# Editing a minibinder against a tail fiber assembly protein

The site on this tail fiber assembly protein from Enterobacteriaceae mixes charged and greasy surfaces. Acidic and basic side chains lie among exposed aliphatic and aromatic ones, so a binder has to cover nonpolar groups without leaving the neighboring charges poorly paired. All structures and outcomes described here came from computational predictions of the interface, and none was measured.

Target sequence: MTGYVYSAKNNCFIEAARIEEYEAFGWDLSDVKPVSDDVFLTFTQDRTTEGVQRAAGSDGLPCWEPLPPLTKGEMQENAEIEKQKRIFEANDYMNSKQWLGKAVLGRLKDTEKVQYNAWLDYLDVLEGIDTSNPINLVWPTEPAK

Starting binder, 77 residues: QSLAVLLIRSVRRRIDRLGGAGPVDLKKASSKAIEELSLVIKLSKESQESLRKAEKFFDELKVDPPEEVKEKLKKVQ

Co-folded model of the target and the binder:
């Protein structure tokens, strides 16, 4: 049986079979209530993009409450992370293909030249993205691999 | 700041915005960030400081890192 309990004090779900384990680690689970699989599946969803977060209801069961949107600074940081991640992954992919070394030695095939140019163009677009105004940013599509 | 540090901060913010931080929530919310952080650690020239911060972050989440990440973290200790 893999049933779950909900702790309003902690606003979280614990496997019923593991309550004693978590209490041994110092969790206060004295308030837990058994919940159906439907309640568990519903309230373990991430609905923050819909503007809600899970909270403990007055009945000791989970409910949804409003969540303020991310601040501009937080959105700027998320956009910068996305930019840096895409640049890192593009460079890692291009290095794995050894296109630069092949080009230097005259071993780059015509199909590889097309791909290499497309990935360099992709990097140029990424490096030009201004993450200081993150609203309505449009990310370039990765070239074909 | 390094991409690993930025990712850690972003994951903590996502977890805070869920409203609760139980083991199910942490496992679901951190899975993509763990993949991203693990890739950065595995392939990057991160400083020992950044790698130790990543180690502490995995410890805070109570989630084992991928085996490749564990090996890289051992090498910097």
């Amino acid at each position: 049986m893999t049933g779950y309990v909900y702790s309003a004090k902690n606003n979280c779900f614990i496997e019923a079979a593991r309550i004693e384990e978590y209490e041994a680690f110092g969790w206060d689970l004295s308030d837990v209530k058994p919940v159906s699989d439907d309640v568990f599946l519903t309230f373990t969803q991430d609905r923050t993009t819909e503007g809600v977060q899970r909270a403990a209801g007055s009945d000791g069961l989970p409910c949804w409450e409003p969540l303020p949107p991310l601040t501009k600074g937080e959105m700027q940081e998320n956009a910068e992370i996305e930019k840096q991640k895409r640049i890192f992954e593009a460079n890692d992919y291009m290095n794995s293909k050894q296109w630069l070394g092949k080009a230097v030695l005259g071993r780059l095939k015509d199909t590889e030249k097309v791909q290499y140019n497309a990935w360099l163009d992709y990097l140029d677009v990424l490096e030009g993205i201004d993450t200081s105004n993150p609203i309505n940013l449009v990310w370039p599509t990765e070239p074909a691999k | 700041q390094s991409l690993a540090v930025l990712l850690i901060r972003s994951v903590r913010r996502r977890i805070d915005r869920l409203g609760g931080a139980g083991p199910v929530d942490l496992k679901k919310a951190s899975s993509k960030a763990i993949e991203e952080l693990s890739l950065v650690i595995k392939l990057s020239k991160e400083s020992q400081e950044s790698l130790r911060k990543a180690e502490k972050f995995f410890d805070e989440l109570k989630v084992d890192p991928p085996e490749e990440v564990k090996e890289k973290l051992k090498k910097v200790q």

Each candidate was made by editing the best design so far, initially the starting binder, and was compared with it.

## The binder's first helix

The first candidate combined R9N and R17L. Binder Arg9 had formed a salt bridge with target Glu77, while binder Arg17 lay against target Leu67 and Leu70 and hydrogen-bonded to the backbone of Pro68. The modeled complex suggested much looser binding, and the edits were dropped. The variant could not be placed reliably. Removing two long cationic side chains probably cost both polar links, although their separate effects were unknown.

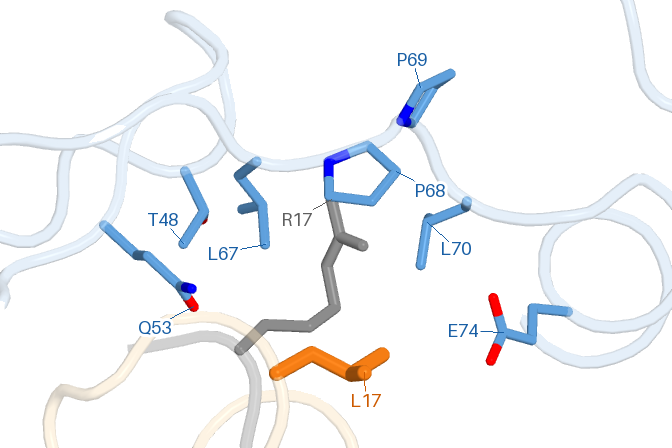
R17L near target Leu67, Pro68 and Leu70, with the variant laid onto the earlier pose (old side chain gray, new side chain orange, target residues blue). Each close-up shows one of several predicted models, with close polar atoms joined by dashes; a bond that most other predictions lack is treated as absent in the text.

The next candidate paired L6F with R9E, altering the binder leucine that touched target Ile81 and the arginine that bridged to target Glu77. It was predicted to bind far less strongly and was discarded. Its binding mode was uncertain. A glutamate facing Glu77 could turn attraction into repulsion, but the bulkier phenylalanine may also have interfered.

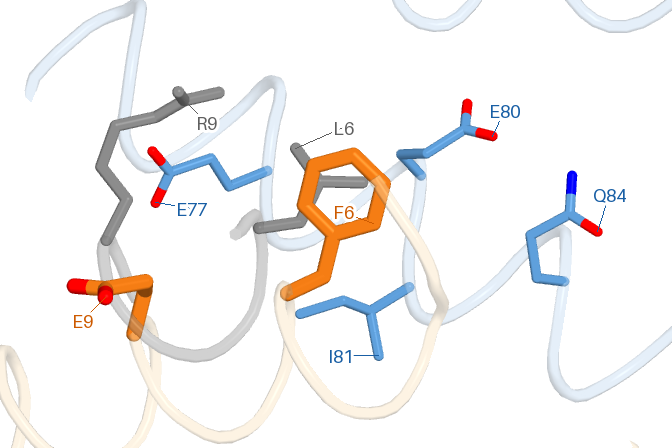
L6F and R9E beside target Glu77, Glu80, Ile81 and Gln84.

## The turn and the second helix

L18S changed the end of the first helix, where binder Leu18 rested against target Asp46 and shared a backbone-to-backbone hydrogen bond with target Arg54. With this edit, binding was expected to stay about the same, and the starting design was kept. Ser18 only grazed target Thr48, Gln53 and Arg54, while binder Leu3 gained contact with target Ile81 and binder Ser44 with target Phe88. The leucine apparently contributed little that could not be made up elsewhere.

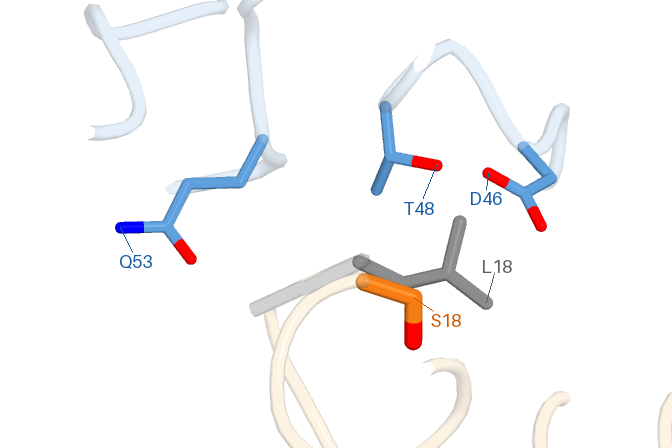
L18S near target Asp46, Thr48 and Gln53.

G19I and S44M altered two loops. The backbone of binder Gly19 had hydrogen-bonded to target Asn11, and binder Ser44 had just brushed target Phe88. The pair was predicted to lower affinity sharply and was not retained. No dependable complex emerged. Glycine allows backbone angles that a branched isoleucine resists, so a distorted turn was plausible, though the methionine could not be cleared.

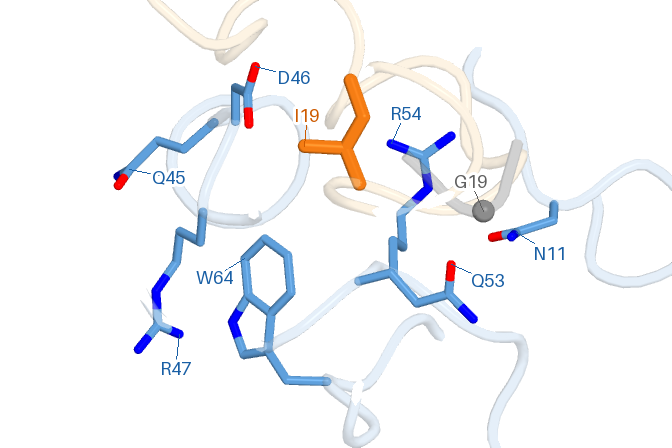
G19I near target Asn11, Gln53 and Arg54, with the variant laid onto the earlier pose.

L18S was then combined with E36K. Binder Leu18 had contacted target Asp46 and Arg54, and binder Glu36 had lain against target Lys85 in a salt bridge. Predicted affinity decreased, and the candidate was set aside. Its position on the target was unresolved. Because L18S alone had been roughly neutral, the likelier cause was E36K, which would put a positive charge opposite Lys85.

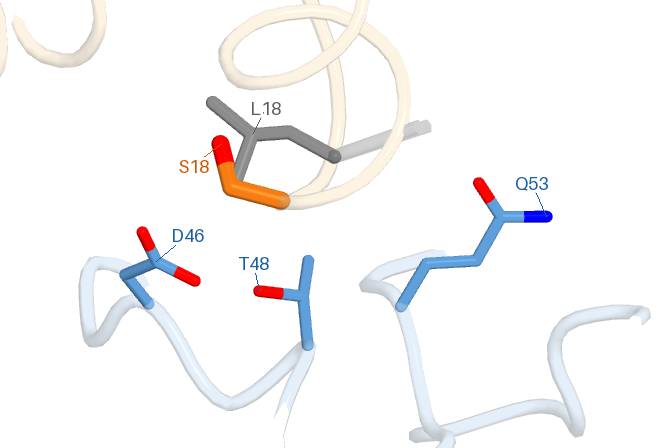
L18S beside target Asp46, Thr48 and Gln53.

K28V replaced a binder lysine that hydrogen-bonded to the backbone of target Thr44. Computed binding deteriorated, so the lysine stayed. The model gave no trustworthy placement. Valine is short, has no side-chain donor and favors helices less than lysine, any of which could explain the loss.

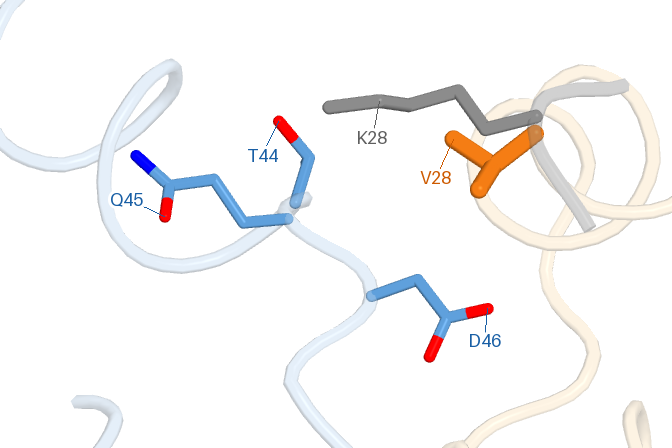
K28V near target Thr44, Gln45 and Asp46.

Another candidate carried L18D and V24L, changing the binder leucine beside target Asp46 and the binder valine seated against target Phe40 and Thr44. Modeling suggested much weaker binding, and neither edit was kept. The new contacts could not be determined. Aspartate might have repelled Asp46, or leucine might have crowded a space that suited valine.

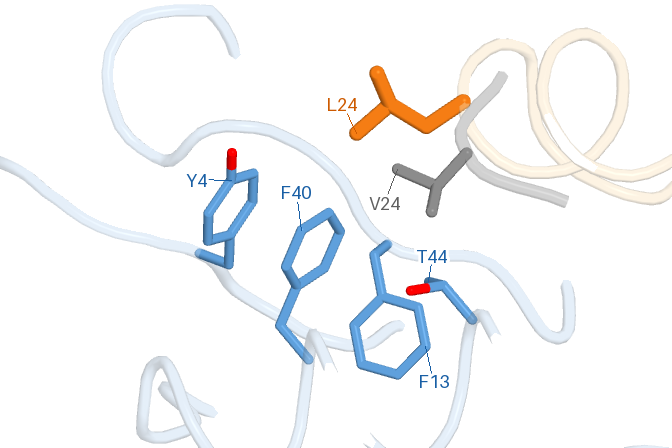
V24L among target Tyr4, Phe13, Phe40 and Thr44.

G22R was tested with E36N. Binder Gly22 had made glancing contact with target Cys12 and Trp27, and binder Glu36 had paired with target Lys85. The variant was predicted to bind far more weakly and was rejected. It found no well-defined orientation. Asparagine would give up the salt bridge, and arginine might not fit where the loop passed close to the target.

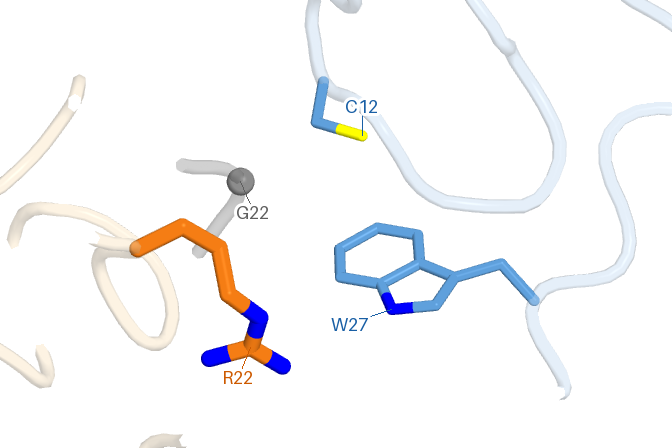
G22R near target Cys12 and Trp27, with the variant laid onto the earlier pose.

R9T and G22N again edited the binder arginine paired with target Glu77 and the glycine skirting target Cys12 and Trp27. Binding was expected to weaken greatly, and the starting design remained in place. The docking was again uncertain. Loss of the charge pair, loss of glycine's flexibility, or both could have been responsible.

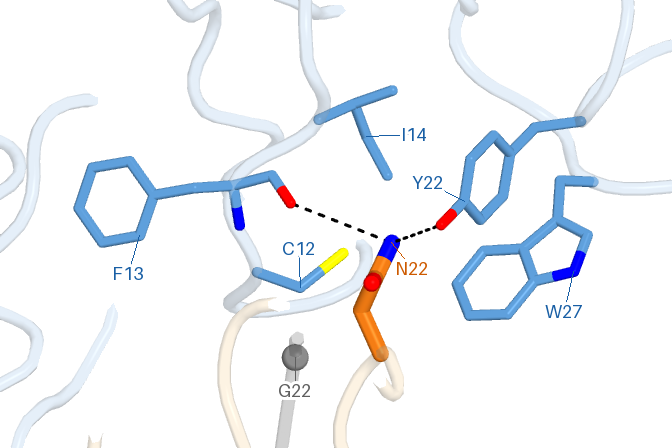
G22N near target Cys12, Ile14, Tyr22 and Trp27.

## Nonpolar surfaces on the target's helices

L7F enlarged a binder side chain that touched target Ile81. The edit was predicted to preserve affinity and was not adopted. Phe7 met the same isoleucine, and binder Arg9 made additional contact with target Glu77. The ring reached no new partner, which may explain why its extra area brought no clear benefit.

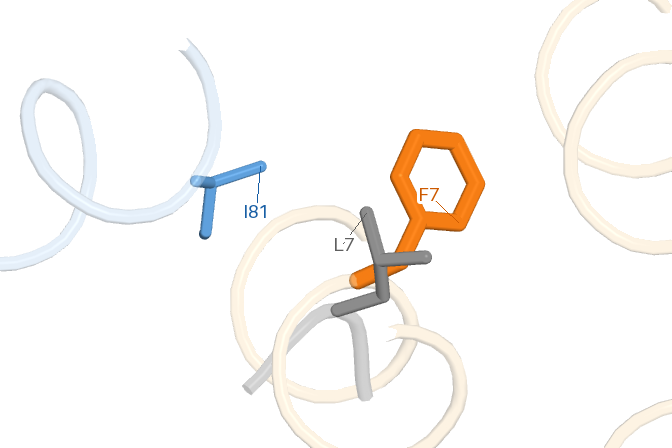
L7F beside target Ile81.

V63F and D64L changed adjacent residues in a later binder loop, neither of which had consistently touched the target. Predicted affinity increased, and this candidate became the best design so far. Phe63 settled against target Arg18, Glu21, Tyr22 and Phe25, with its backbone hydrogen-bonded to Trp27, which Leu64 lightly touched.

The binder also shifted. Its Leu6 gained target Gln84 and Lys85 and its Arg9 gained target Ile81, while its Leu3 left target Gln84. The salt bridges from binder Arg13 to target Glu77 and from binder Glu36 to target Lys85 were lost. Covering the aromatic patch probably outweighed these losses, although the two edits were not separated.

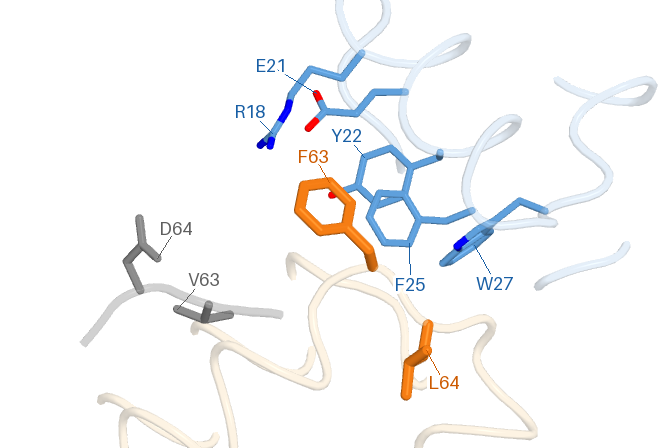
V63F and D64L near target Tyr22, Phe25 and Trp27, with the old binder laid onto the new pose.

L43I altered a binder loop residue that now made only slight contact with target Asp92. Computed binding was essentially unchanged, and Leu43 was kept. Isoleucine touched Asp92 just as lightly, while binder Lys42 lost contact with target Ser96 and binder Phe63 with target Arg18 and Glu21. So peripheral a position seemed indifferent to the choice of isomer.

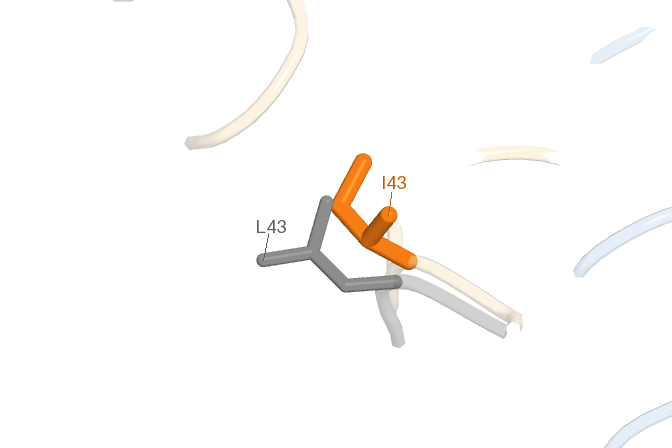
L43I, with no target residue close enough to be drawn.

L18S was next paired with P23E. Binder Leu18 still contacted target Asp46 and Arg54, and binder Pro23 nestled among target Ile14, Tyr22 and Trp27. The model suggested looser binding, and the pair was dropped. Ser18 retained the backbone bond to Arg54, and Glu23 formed a salt bridge with target Arg18 and a hydrogen bond with Tyr22. Binder Arg17 gained a salt bridge to target Glu74 and small contacts appeared elsewhere, but binder Arg13 lost its hold on Glu74 and Glu77. Given the earlier neutrality of L18S, the new polar bonds probably failed to repay the loss of proline's nonpolar fit.

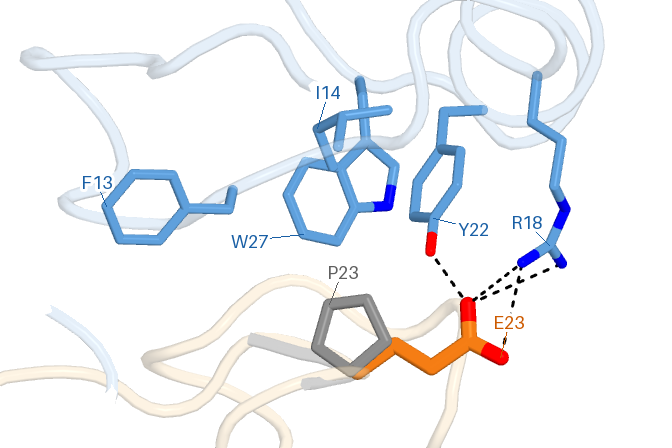
P23E among target Ile14, Arg18, Tyr22 and Trp27.

S10M lengthened a residue of the binder's first helix that had scarcely reached target Ile81. The variant was predicted to bind more strongly and became the best design so far. Met10 lay against target Lys85. Its flexible nonpolar chain may have covered the lysine's hydrocarbon stem, and methionine also favors a helix more than serine does.

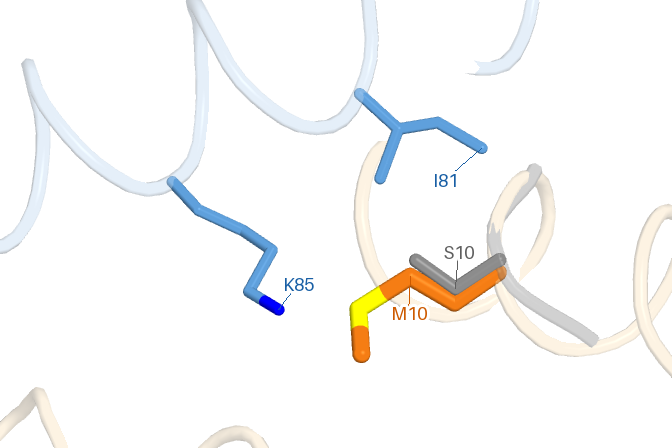
S10M beside target Ile81 and Lys85.

## The aromatic patch and neighboring contacts

L18S was then joined with F63L. Binder Leu18 had touched target Asp46 and bonded to the Arg54 backbone, while binder Phe63 covered target Arg18, Glu21, Tyr22 and Phe25. Binding was expected to improve, and both edits were carried forward. Ser18 kept the backbone bond. Leu63 gave up Arg18 but retained the other three partners and the backbone hydrogen bond to target Trp27. Leucine may have fitted the patch more easily, though the contacts alone did not explain the gain.

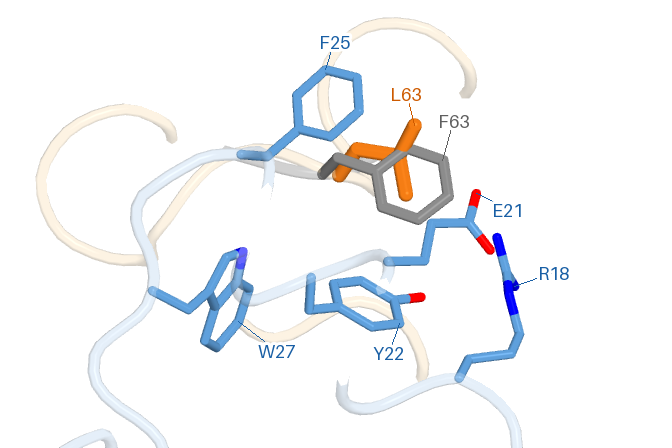
F63L against target Arg18, Glu21, Tyr22, Phe25 and Trp27.

L6I and L63F were introduced together. Binder Leu6 now spanned target Ile81, Gln84, Lys85 and Phe88, and binder Leu63 covered target Glu21, Tyr22 and Phe25. The pair was predicted to lower affinity greatly and was discarded. Ile6 lost Ile81, and Phe63 kept only Phe25 and the backbone bond to Trp27. Binder Val24 also parted from target Tyr4, and binder Ile41 from target Asp92. The altered shapes apparently loosened packing at several separate places.

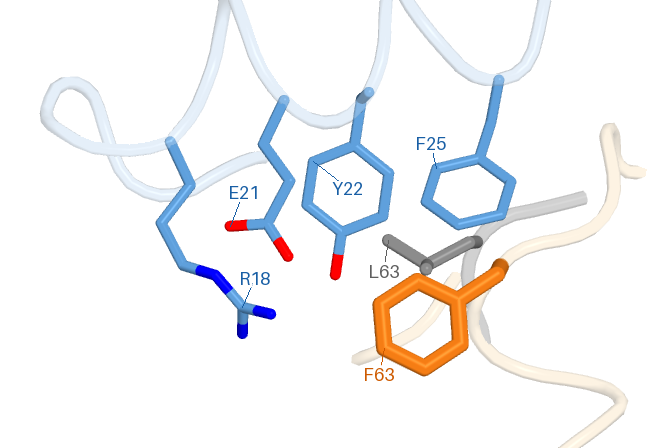
L63F near target Arg18, Glu21, Tyr22 and Phe25.

V24L and A33I both lay in the binder's second helix, where Val24 fitted against target Tyr4, Phe40 and Thr44 and Ala33 had no persistent target contact. Predicted affinity fell steeply, and the edits were not kept. Leu24 traded Thr44 for target Phe13, while Ile33 still had no steady partner. Binder Ile41 gained target Glu89, but binder Leu6 lost target Phe88 and binder Lys28 lost its packing with Thr44. Leucine may have pushed the helix out of position, or isoleucine may have disturbed the binder's own fold.

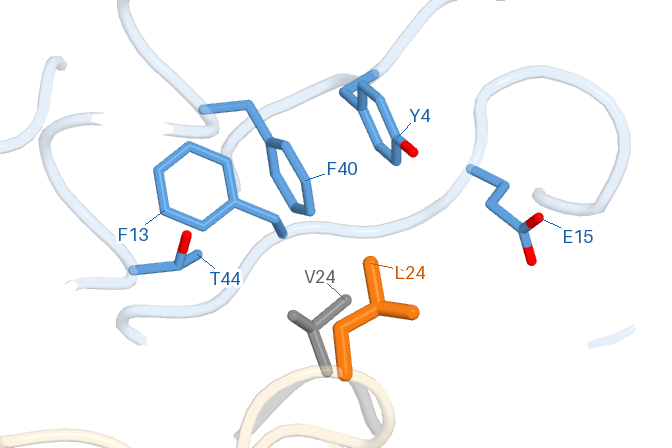
V24L among target Tyr4, Phe13, Phe40 and Thr44.

L63D put a carboxylate in place of the binder leucine lying on target Glu21, Tyr22 and Phe25. Computed binding deteriorated severely, and the edit was rejected. Asp63 kept Phe25 and the backbone bond to Trp27, but lost Tyr22 and sat close to the like-charged Glu21. Binder Val24 also lost target Tyr4. Repulsion and reduced nonpolar cover were the likely causes.

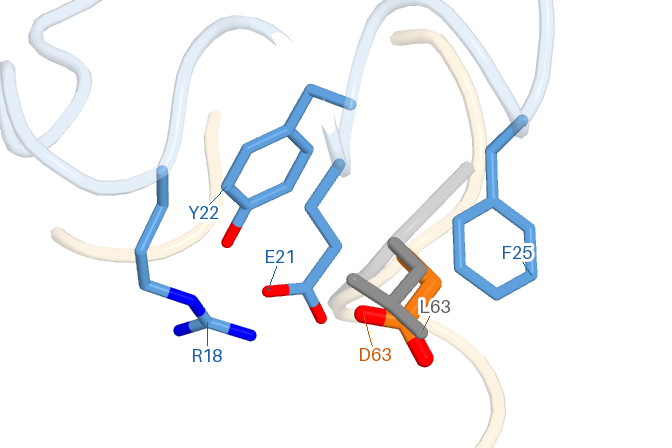
L63D near target Glu21, Tyr22 and Phe25.

L63F alone restored the ring where binder Leu63 met target Glu21, Tyr22 and Phe25. The modeled complex suggested looser binding, so leucine was retained. Phe63 kept those partners and the Trp27 bond and added target Arg18, but binder Val24 lost target Tyr4. The larger ring may have tilted the binder away from that contact. This comparison supported a role for F63L in the earlier gain, and suggested that L6I had deepened the loss when paired with L63F.

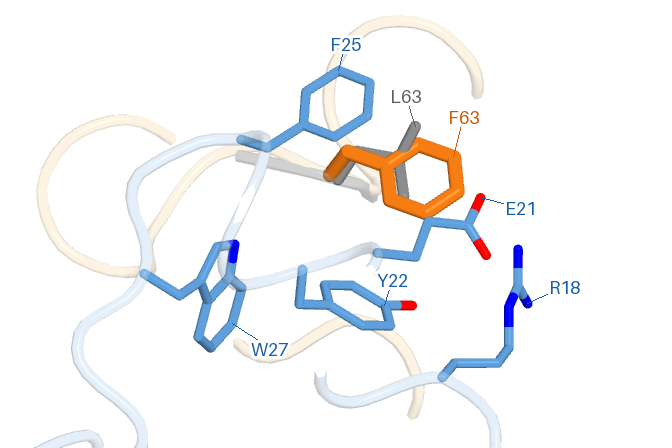
L63F against target Arg18, Glu21, Tyr22, Phe25 and Trp27.

## The resulting interface

The best design overall carried S10M, L18S, V63L and D64L. It was predicted to bind far better than the starting design, with a confidently modeled interface. The salt bridge between binder Glu36 and target Lys85 was present again, whereas Met10 showed no steady target contact, leaving the reason for its benefit uncertain.

Final sequence: QSLAVLLIRMVRRRIDRSGGAGPVDLKKASSKAIEELSLVIKLSKESQESLRKAEKFFDELKLLPPEEVKEKLKKVQ

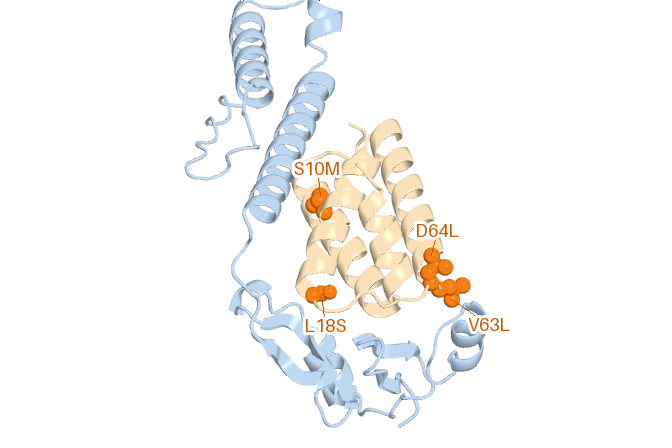
The whole final complex, with the target pale blue, the binder pale orange and the side chains that differ from the start shown as orange spheres.

The predictions favored nonpolar side chains of closely matched size. At binder position 63, leucine suited target Tyr22 and Phe25 better than phenylalanine and much better than aspartate. They also favored keeping binder Pro23 against target Ile14, Tyr22 and Trp27, Val24 against target Tyr4, Phe40 and Thr44, and Leu6 along the target helix from Ile81 to Phe88. Methionine was preferred to serine at binder position 10.

Around these contacts, the favored design offered complementary polar groups. Binder Arg9, Arg12 and Arg13 faced target Glu74 and Glu77, and binder Arg17 lay along target Leu67 and Leu70. Binder Arg14 paired with target Asp46, binder Asp25 with target Arg54, and binder Glu36 with target Lys85, while binder Lys28 reached the backbone of target Thr44. Binder positions 7, 18 and 43 tolerated the single edits tested.

The predictions argued against placing like charges near target Glu21, Glu77 or Lys85, shortening binder Lys28 to valine, enlarging binder Val24, or replacing the binder's loop glycines at 19 and 22. Apart from the results at binder positions 28 and 63, these cautions rested on paired edits and were less certain.